A nanobody against a fungal BolA-like protein

The target is a BolA-like protein from fungi. The site covers a helical face, a neighbouring patch of beta strands and the loops around them.

Target sequence: MLARLRPRSLRFYSTPSPPSGLSNNERALYQKLAKRFSPTALNVQDVSGGCGDFYAIVIASDEFKGLSKIKQHKLVNSALAEEIKSMHGLQLQTMLPGGK

Starting nanobody sequence: QVQLVESGGGLVQPGGSLRLSCAASGFTFSKYTMNWVRQPPGKGLEWVSDINADGSETTYADSVEGRFTIIRDNDKKMVYLQMTSLKTEDTAVYYCARGADQDDDIFTFDYDDYEGQGTQVTVSS

Predicted complex (target, then binder):
Amino acid sequence: MLARLRPRSLRFYSTPSPPSGLSNNERALYQKLAKRFSPTALNVQDVSGGCGDFYAIVIASDEFKGLSKIKQHKLVNSALAEEIKSMHGLQLQTMLPGGK
Amino acid sequence: QVQLVESGGGLVQPGGSLRLSCAASGFTFSKYTMNWVRQPPGKGLEWVSDINADGSETTYADSVEGRFTIIRDNDKKMVYLQMTSLKTEDTAVYYCARGADQDDDIFTFDYDDYEGQGTQVTVSS
């Protein structure tokens, strides 16, 4: 079990493990975002009933510090530029570690 | 009902300029981030640009940064995309999209929420 120390980041692991039960497409997106942003929280969900057309993503990362929301969203949109080509929609929530 | 009506597209030569317009109705326009997205022929959607609710911040896809400018007029409920130095790769149907409500900080684009037909931009010699 990893103990949560007073320092603000979780330095014992680089990213959360993917949840079990992700589809192949959800897992691919999850792994790409995990590698790019080293997030402290990450959720990727196909909300199109499994068609891979529409995703809801929640991501928390230190990479977002000092950026306004619109700039945080651009970082993620740029990282997913190729994947967005096969989507019809995206819900994206970005935040700092700790839910801000 | 939310309505977004795009206009201003056309045929231009490479290196040319166009200004696209989007007229919004049916929602509190000044509370929402607005986007431009495009769909090149036979290809998937590409996000192009985003502007926050009061227009003080903008972002652009790398492929258009430095060439395109997103502008909004909250009094007239309009979004514009000023395009310059157009390339053949910019050929697409362009759609405006309602983005995040400024109060909930969620970016959304949803091609299927559009009621308009978009506006065609063709860059060809």

Every structure here is computed, and every verdict on binding comes from a prediction of the interface rather than a measurement. Numbering is sequential along each chain and follows no antibody scheme.

In the starting model, binder Trp47, Asp50, Glu57 and Thr59 lie against the target helix carrying Ile70, Lys74 and Asn77, while binder Asp62 and Glu65 form salt bridges with that lysine. The binder's long CDR3 loop runs alongside target residues 88 to 93.

Trial 1. If we change phenylalanine 107 to threonine and threonine 108 to isoleucine, what we see is looser predicted binding. Binder Phe107 rests against target His73, Asn77 and Leu92 and pairs its backbone with the leucine, whereas binder Thr108 only grazes the strand. The variant cannot be placed reliably. Loss of the aromatic ring is the likelier cause, though neither substitution is isolated.

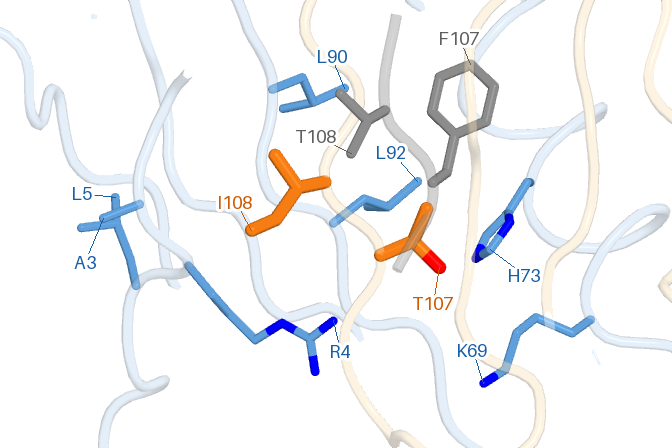
Phenylalanine 107 to threonine and threonine 108 to isoleucine near target His73, Leu90 and Leu92, with old side chains gray, new ones orange and target residues blue. In every panel, a dashed line is a polar contact in that particular model; a bond that most other predictions lack is treated as absent in the text.

Trial 2. Once aspartate 110 to asparagine and tyrosine 111 to phenylalanine are introduced, the modelled interaction strengthens. Binder residue 110 still lies against target Phe54, and residue 111 keeps its backbone hydrogen bond to target His88 while now also packing against it. Binder Phe107 gains contact with target Leu90, and binder Phe109 with His88. Shedding a charge and a hydroxyl may suit this partly nonpolar patch. Both substitutions are carried forward.

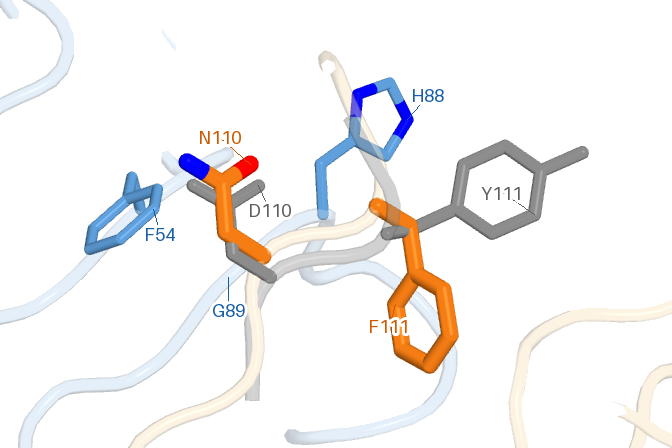
Aspartate 110 to asparagine and tyrosine 111 to phenylalanine, beside target Phe54, His88 and Gly89.

Trial 3. Changing asparagine 52 to phenylalanine and glutamate 57 to methionine is predicted to hurt binding badly. Binder Glu57 hydrogen bonds to target Ser68 and leans on Ile70, which binder Asn52 only brushes. No dependable complex emerges. Methionine is a poor replacement for a hydrogen-bonding carboxylate, and the new ring may crowd the helix.

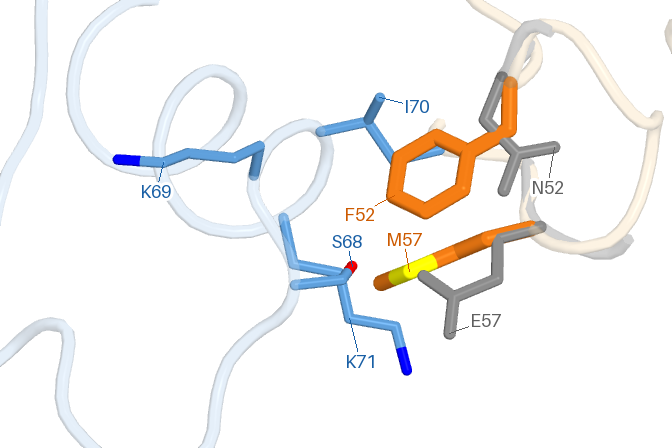
Asparagine 52 to phenylalanine and glutamate 57 to methionine, laid onto the earlier pose near target Ser68 and Ile70.

Trial 4. Incorporating asparagine 52 to leucine and phenylalanine 111 to asparagine is expected to reduce affinity. The binder gives up the ring that lies against target His88, and its placement becomes uncertain. That lost packing could be responsible, but so could the leucine near target Ile70.

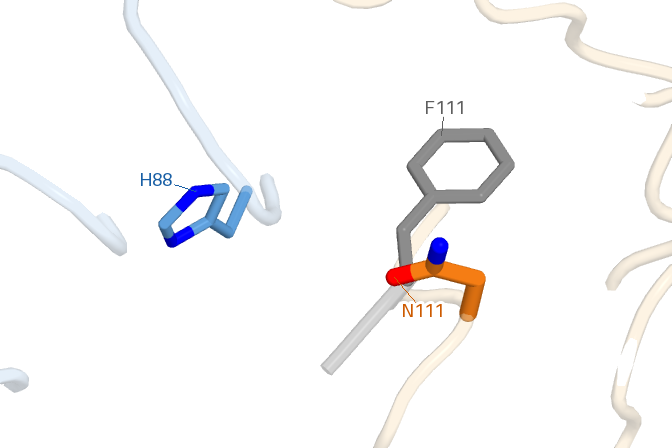
Phenylalanine 111 to asparagine, beside target His88.

Trial 5. Compared with the running best, the binder carrying threonine 33 to tyrosine and aspartate 113 to alanine shows a gain in predicted affinity. Binder Tyr33 reaches target Ile70, where the shorter threonine has no lasting contact. Binder residue 113 has no steady partner in either form. Covering the hydrophobic isoleucine is a plausible reason, although removing a charge may also help. Both substitutions stay.

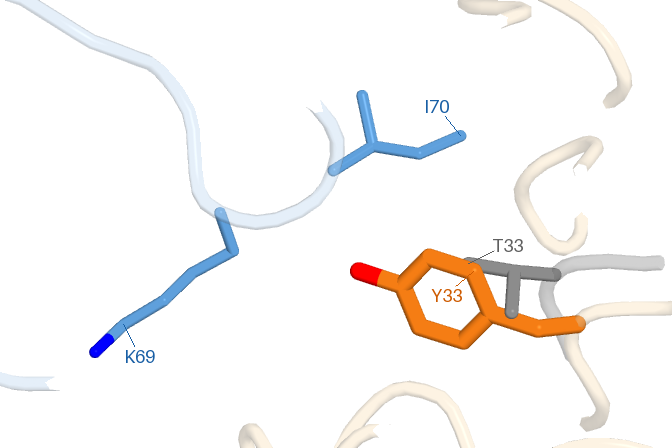
Threonine 33 to tyrosine, with target Lys69 and Ile70.

Trial 6. The computed verdict on asparagine 110 to aspartate, phenylalanine 111 to tyrosine and alanine 113 to aspartate is greatly reduced binding. These reversions leave Tyr33 as the binder's only difference from the start, and the model finds no convincing arrangement. The tyrosine apparently does not suffice alone, and the less acidic, less polar loop near target Phe54 and His88 seems to matter.

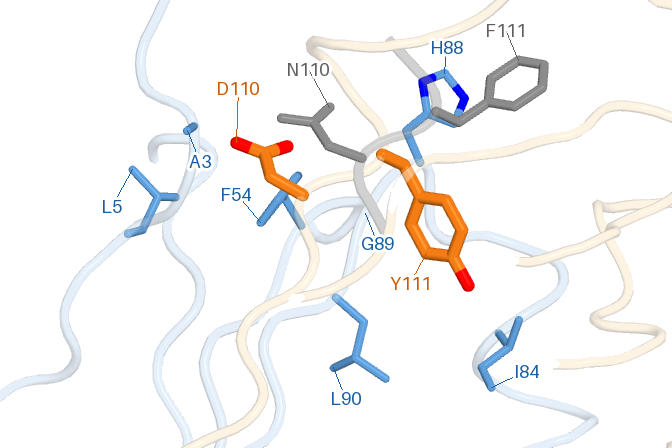
Asparagine 110 to aspartate and phenylalanine 111 to tyrosine, laid onto the earlier pose near target Phe54 and His88.

Trial 7. If we change phenylalanine 107 to threonine and phenylalanine 109 to serine, we see much looser predicted binding. In the running best, binder Phe109 sits among target Ile84, His88, Gly89 and Leu90, and binder Phe107 covers the adjoining surface out to Leu92. The variant has no trustworthy pose, probably because small hydroxyl side chains leave these nonpolar residues uncovered.

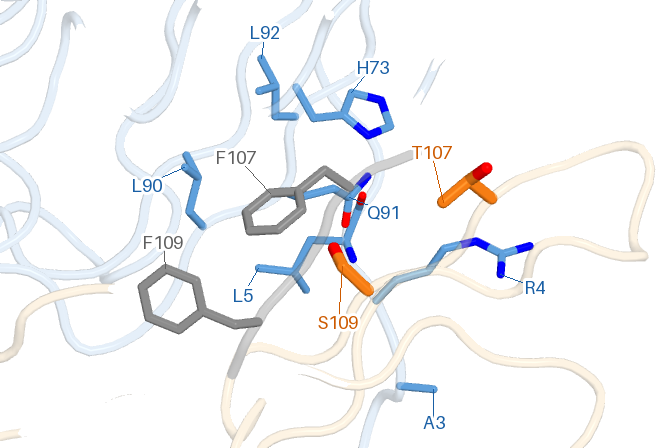
Phenylalanine 107 to threonine and phenylalanine 109 to serine, laid onto the earlier pose near target His73, Leu90 and Leu92.

Trial 8. Once aspartate 50 to phenylalanine and phenylalanine 109 to histidine are introduced, the modelled interaction weakens sharply. Binder residue 50 touches target Ile70 either way. Binder His109, however, abandons the phenylalanine's contacts, including the backbone bond to target Leu90, and hydrogen bonds to target His73. Binder Phe111 picks up Leu90, but packing against target Leu92 and Phe54 is lost. The more polar ring may be pulling the loop out of place.

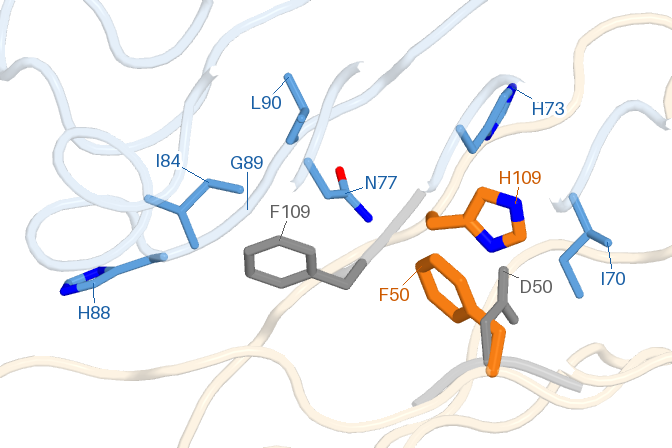
Aspartate 50 to phenylalanine and phenylalanine 109 to histidine, with target Ile70, His73 and Leu90.

Trial 9. The phenylalanine 109 to arginine change severely hurts predicted binding. Here a single substitution is enough to leave the binder without a reliable placement. The surface formed by target Ile84 and Leu90 presumably offers nothing to compensate a buried positive charge.

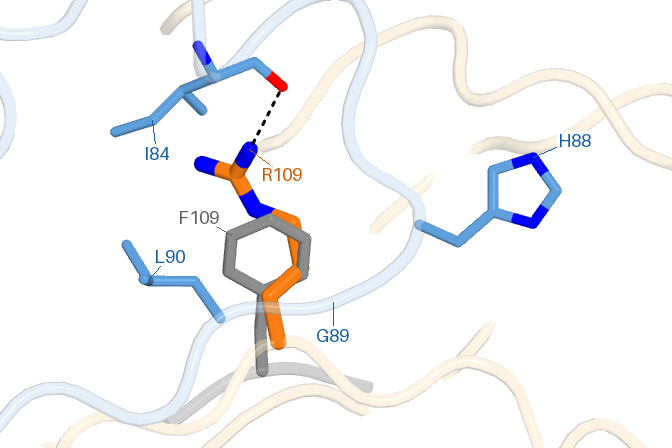
Phenylalanine 109 to arginine, with target Ile84, His88, Gly89 and Leu90.

Trial 10. Incorporating threonine 58 to lysine and isoleucine 106 to valine is predicted to reduce affinity. Binder residue 58 only skims target Ile70 in both forms. Binder Val106 still meets target Gln93 but no longer Gln91, and binder Phe109 loses its packing against target Leu90. The shorter side chain may seat the loop less snugly along the strand.

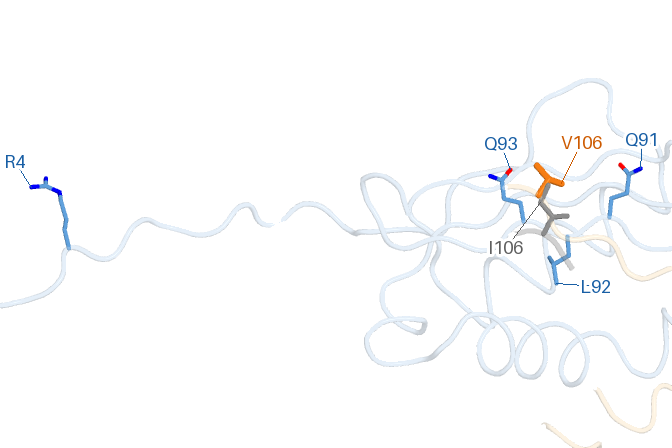
Isoleucine 106 to valine, beside target Gln91 and Gln93.

Trial 11. Against the running best, the binder carrying glutamate 57 to leucine and tyrosine 114 to arginine shows a large loss of computed affinity. Its pose is unresolved. A leucine side chain cannot make the glutamate's hydrogen bond to target Ser68, which echoes trial 3. Binder Tyr114 has no stable contact to lose, though arginine there could disturb the loop.

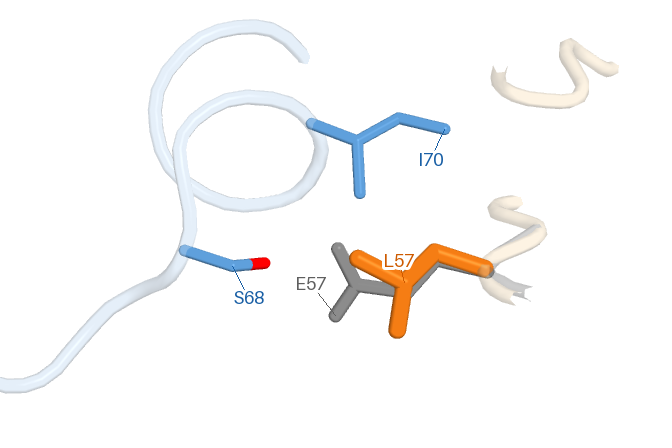
Glutamate 57 to leucine, laid onto the earlier pose near target Ser68 and Ile70.

Trial 12. The verdict on tyrosine 33 to threonine, threonine 58 to lysine and phenylalanine 111 to tyrosine is reduced binding in the model. Binder residues 33 and 58 lose touch with target Ile70, and a backbone bond between binder Leu45 and target Lys85 disappears. Binder Tyr111 holds target His88 as phenylalanine does, so the lost ring at 33 is the more obvious suspect.

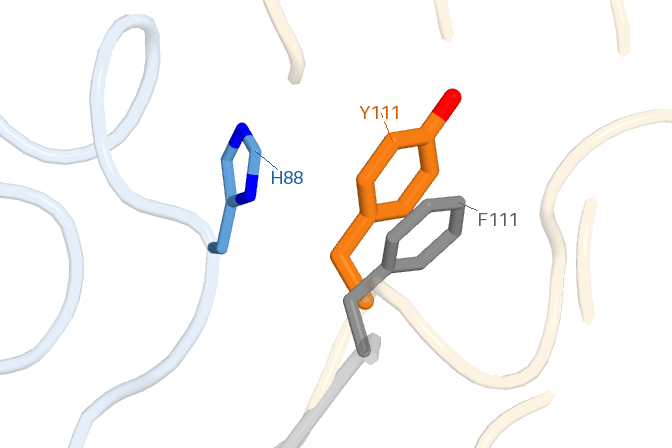
Phenylalanine 111 to tyrosine, beside target His88.

Trial 13. If we change aspartate 50 to arginine and isoleucine 106 to threonine, the prediction is far looser binding. Binder Asp50 lies against target Ile70, and binder Ile106 against target Gln91 and Gln93, but the variant cannot be positioned with confidence. Arginine may be repelled by the lysine-rich helix, and threonine offers the strand less nonpolar surface.

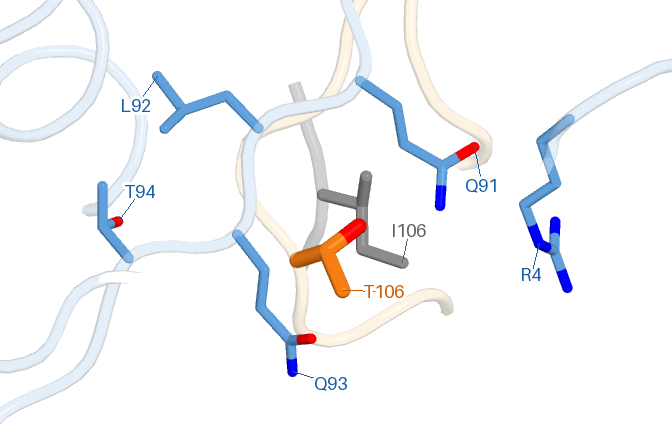
Isoleucine 106 to threonine, laid onto the earlier pose near target Gln91 and Gln93.

Trial 14. Once aspartate 104 to lysine and phenylalanine 107 to glutamine are introduced, the predicted interaction weakens. The charge reversal removes a salt bridge to target Arg4. Binder Gln107 keeps neither the ring's packing nor the backbone bond to target Leu92, and binder Ile106 slips off target Gln91. Neither new residue finds a lasting partner, so either could account for the loss.

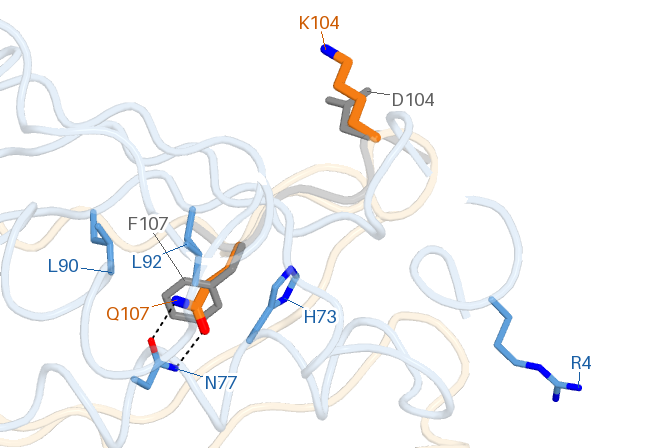
Aspartate 104 to lysine and phenylalanine 107 to glutamine, with target Arg4, His73 and Leu92.

Trial 15. The phenylalanine 109 to isoleucine change helps predicted binding. Binder Ile109 retains the backbone bond to target Leu90 but loses the ring's packing, so the contacts do not explain the gain. One possibility is that isoleucine, nonpolar and beta-branched unlike serine, histidine or arginine, favors the extended backbone needed for strand pairing. It joins the running best.

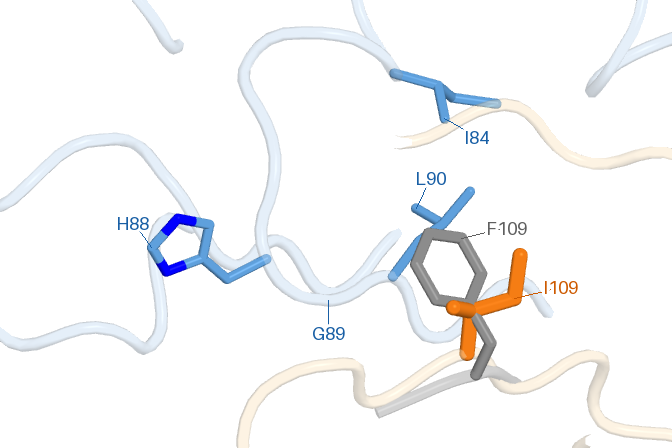
Phenylalanine 109 to isoleucine, with target Ile84, His88, Gly89 and Leu90.

Trial 16. Incorporating aspartate 104 to tyrosine and aspartate 105 to glutamine is expected to reduce affinity greatly. Binder Asp104 forms a salt bridge with target Arg4, and binder Asp105 rests against target Lys69. Without them the model settles on no clear complex, suggesting that negative charge here helps hold the loop against a basic surface.

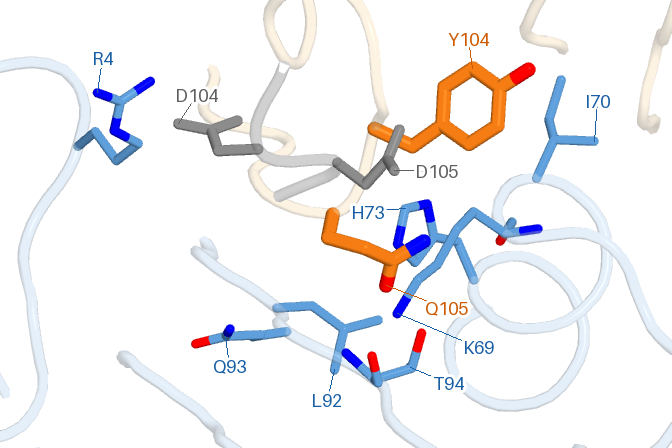
Aspartate 104 to tyrosine and aspartate 105 to glutamine, laid onto the earlier pose near target Arg4 and Lys69.

Trial 17. Compared with the running best, the binder carrying threonine 58 to lysine, alanine 100 to serine and aspartate 112 to isoleucine shows a gain in predicted affinity. The pose shifts, and binder residue 112 trades its hydrogen bond and packing with target His88 for packing against Phe54. Binder Phe107 now reaches target Arg6 and Pro7, and binder Leu45 leans on target Lys85, while binder Ile106 and Phe111 stop packing against target Gln93 and His88, respectively. The new lysine and serine make little or no contact, so the isoleucine may drive the change, but it is not tested alone. All three are kept.

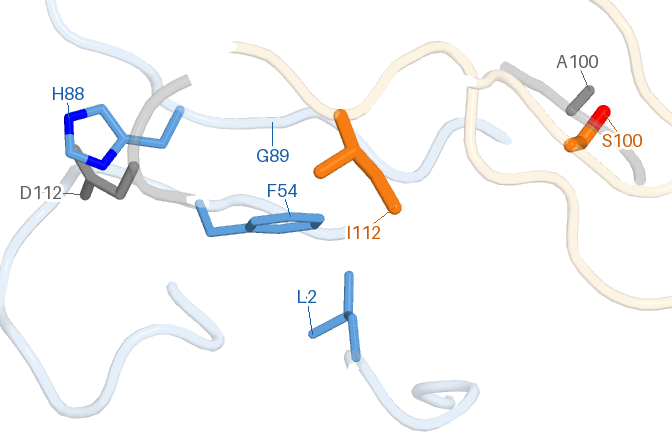
Aspartate 112 to isoleucine and alanine 100 to serine, with the old binder laid onto the new pose near target Phe54 and His88.

The design from trial 17 is the best overall: QVQLVESGGGLVQPGGSLRLSCAASGFTFSKYYMNWVRQPPGKGLEWVSDINADGSEKTYADSVEGRFTIIRDNDKKMVYLQMTSLKTEDTAVYYCARGSDQDDDIFTINFIAYEGQGTQVTVSS

It differs from the start by carrying Tyr33, Lys58, Ser100, Ile109, Asn110, Phe111, Ile112 and Ala113. Its predicted binding is far better, though the modelled interface is only moderately confident. The loop also pairs in a different register: binder Thr108 now bonds to the backbone of target Leu92, binder Asn110 and Phe111 to target Leu90, and binder Ala113 to target His88.

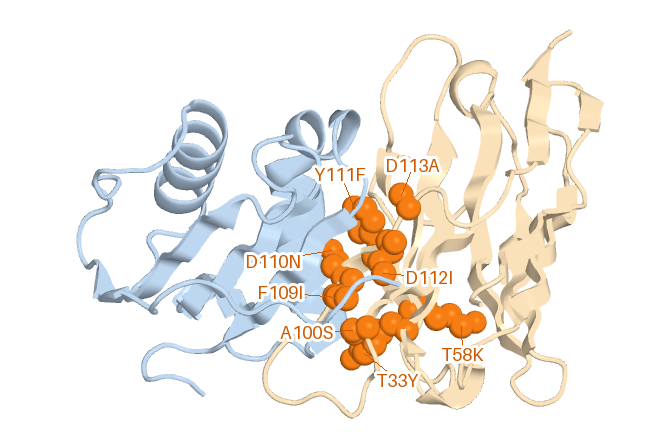
The final complex, with the target pale blue, the binder pale orange and side chains that differ from the start as orange spheres.

The predictions favor a binder that grips both the helix and the strand. At the helix, they favor an aromatic residue at binder position 33 over target Ile70, and glutamate at 57 to hydrogen bond with target Ser68. Binder Asp50 is best left alone, since both variants with a bulky replacement fare badly. Binder Trp47, Thr59, Asp62 and Glu65 surround target Lys74, but no trial tests them.

Along the loop, the predictions favor acids at binder positions 104 and 105, isoleucine at 106, phenylalanine at 107 and a nonpolar residue at 109, where isoleucine does best of those tried. They then favor an uncharged stretch from 110 to 113, with binder Phe111 covering target Ile84 and Leu90 and binder Ile112 against target Phe54. They disfavor polar or charged residues at 107 and 109, nonpolar replacements at 57, and removal of the acids at 104 and 105. Only position 109 is tested in isolation, so the other preferences are inferred from combined substitutions.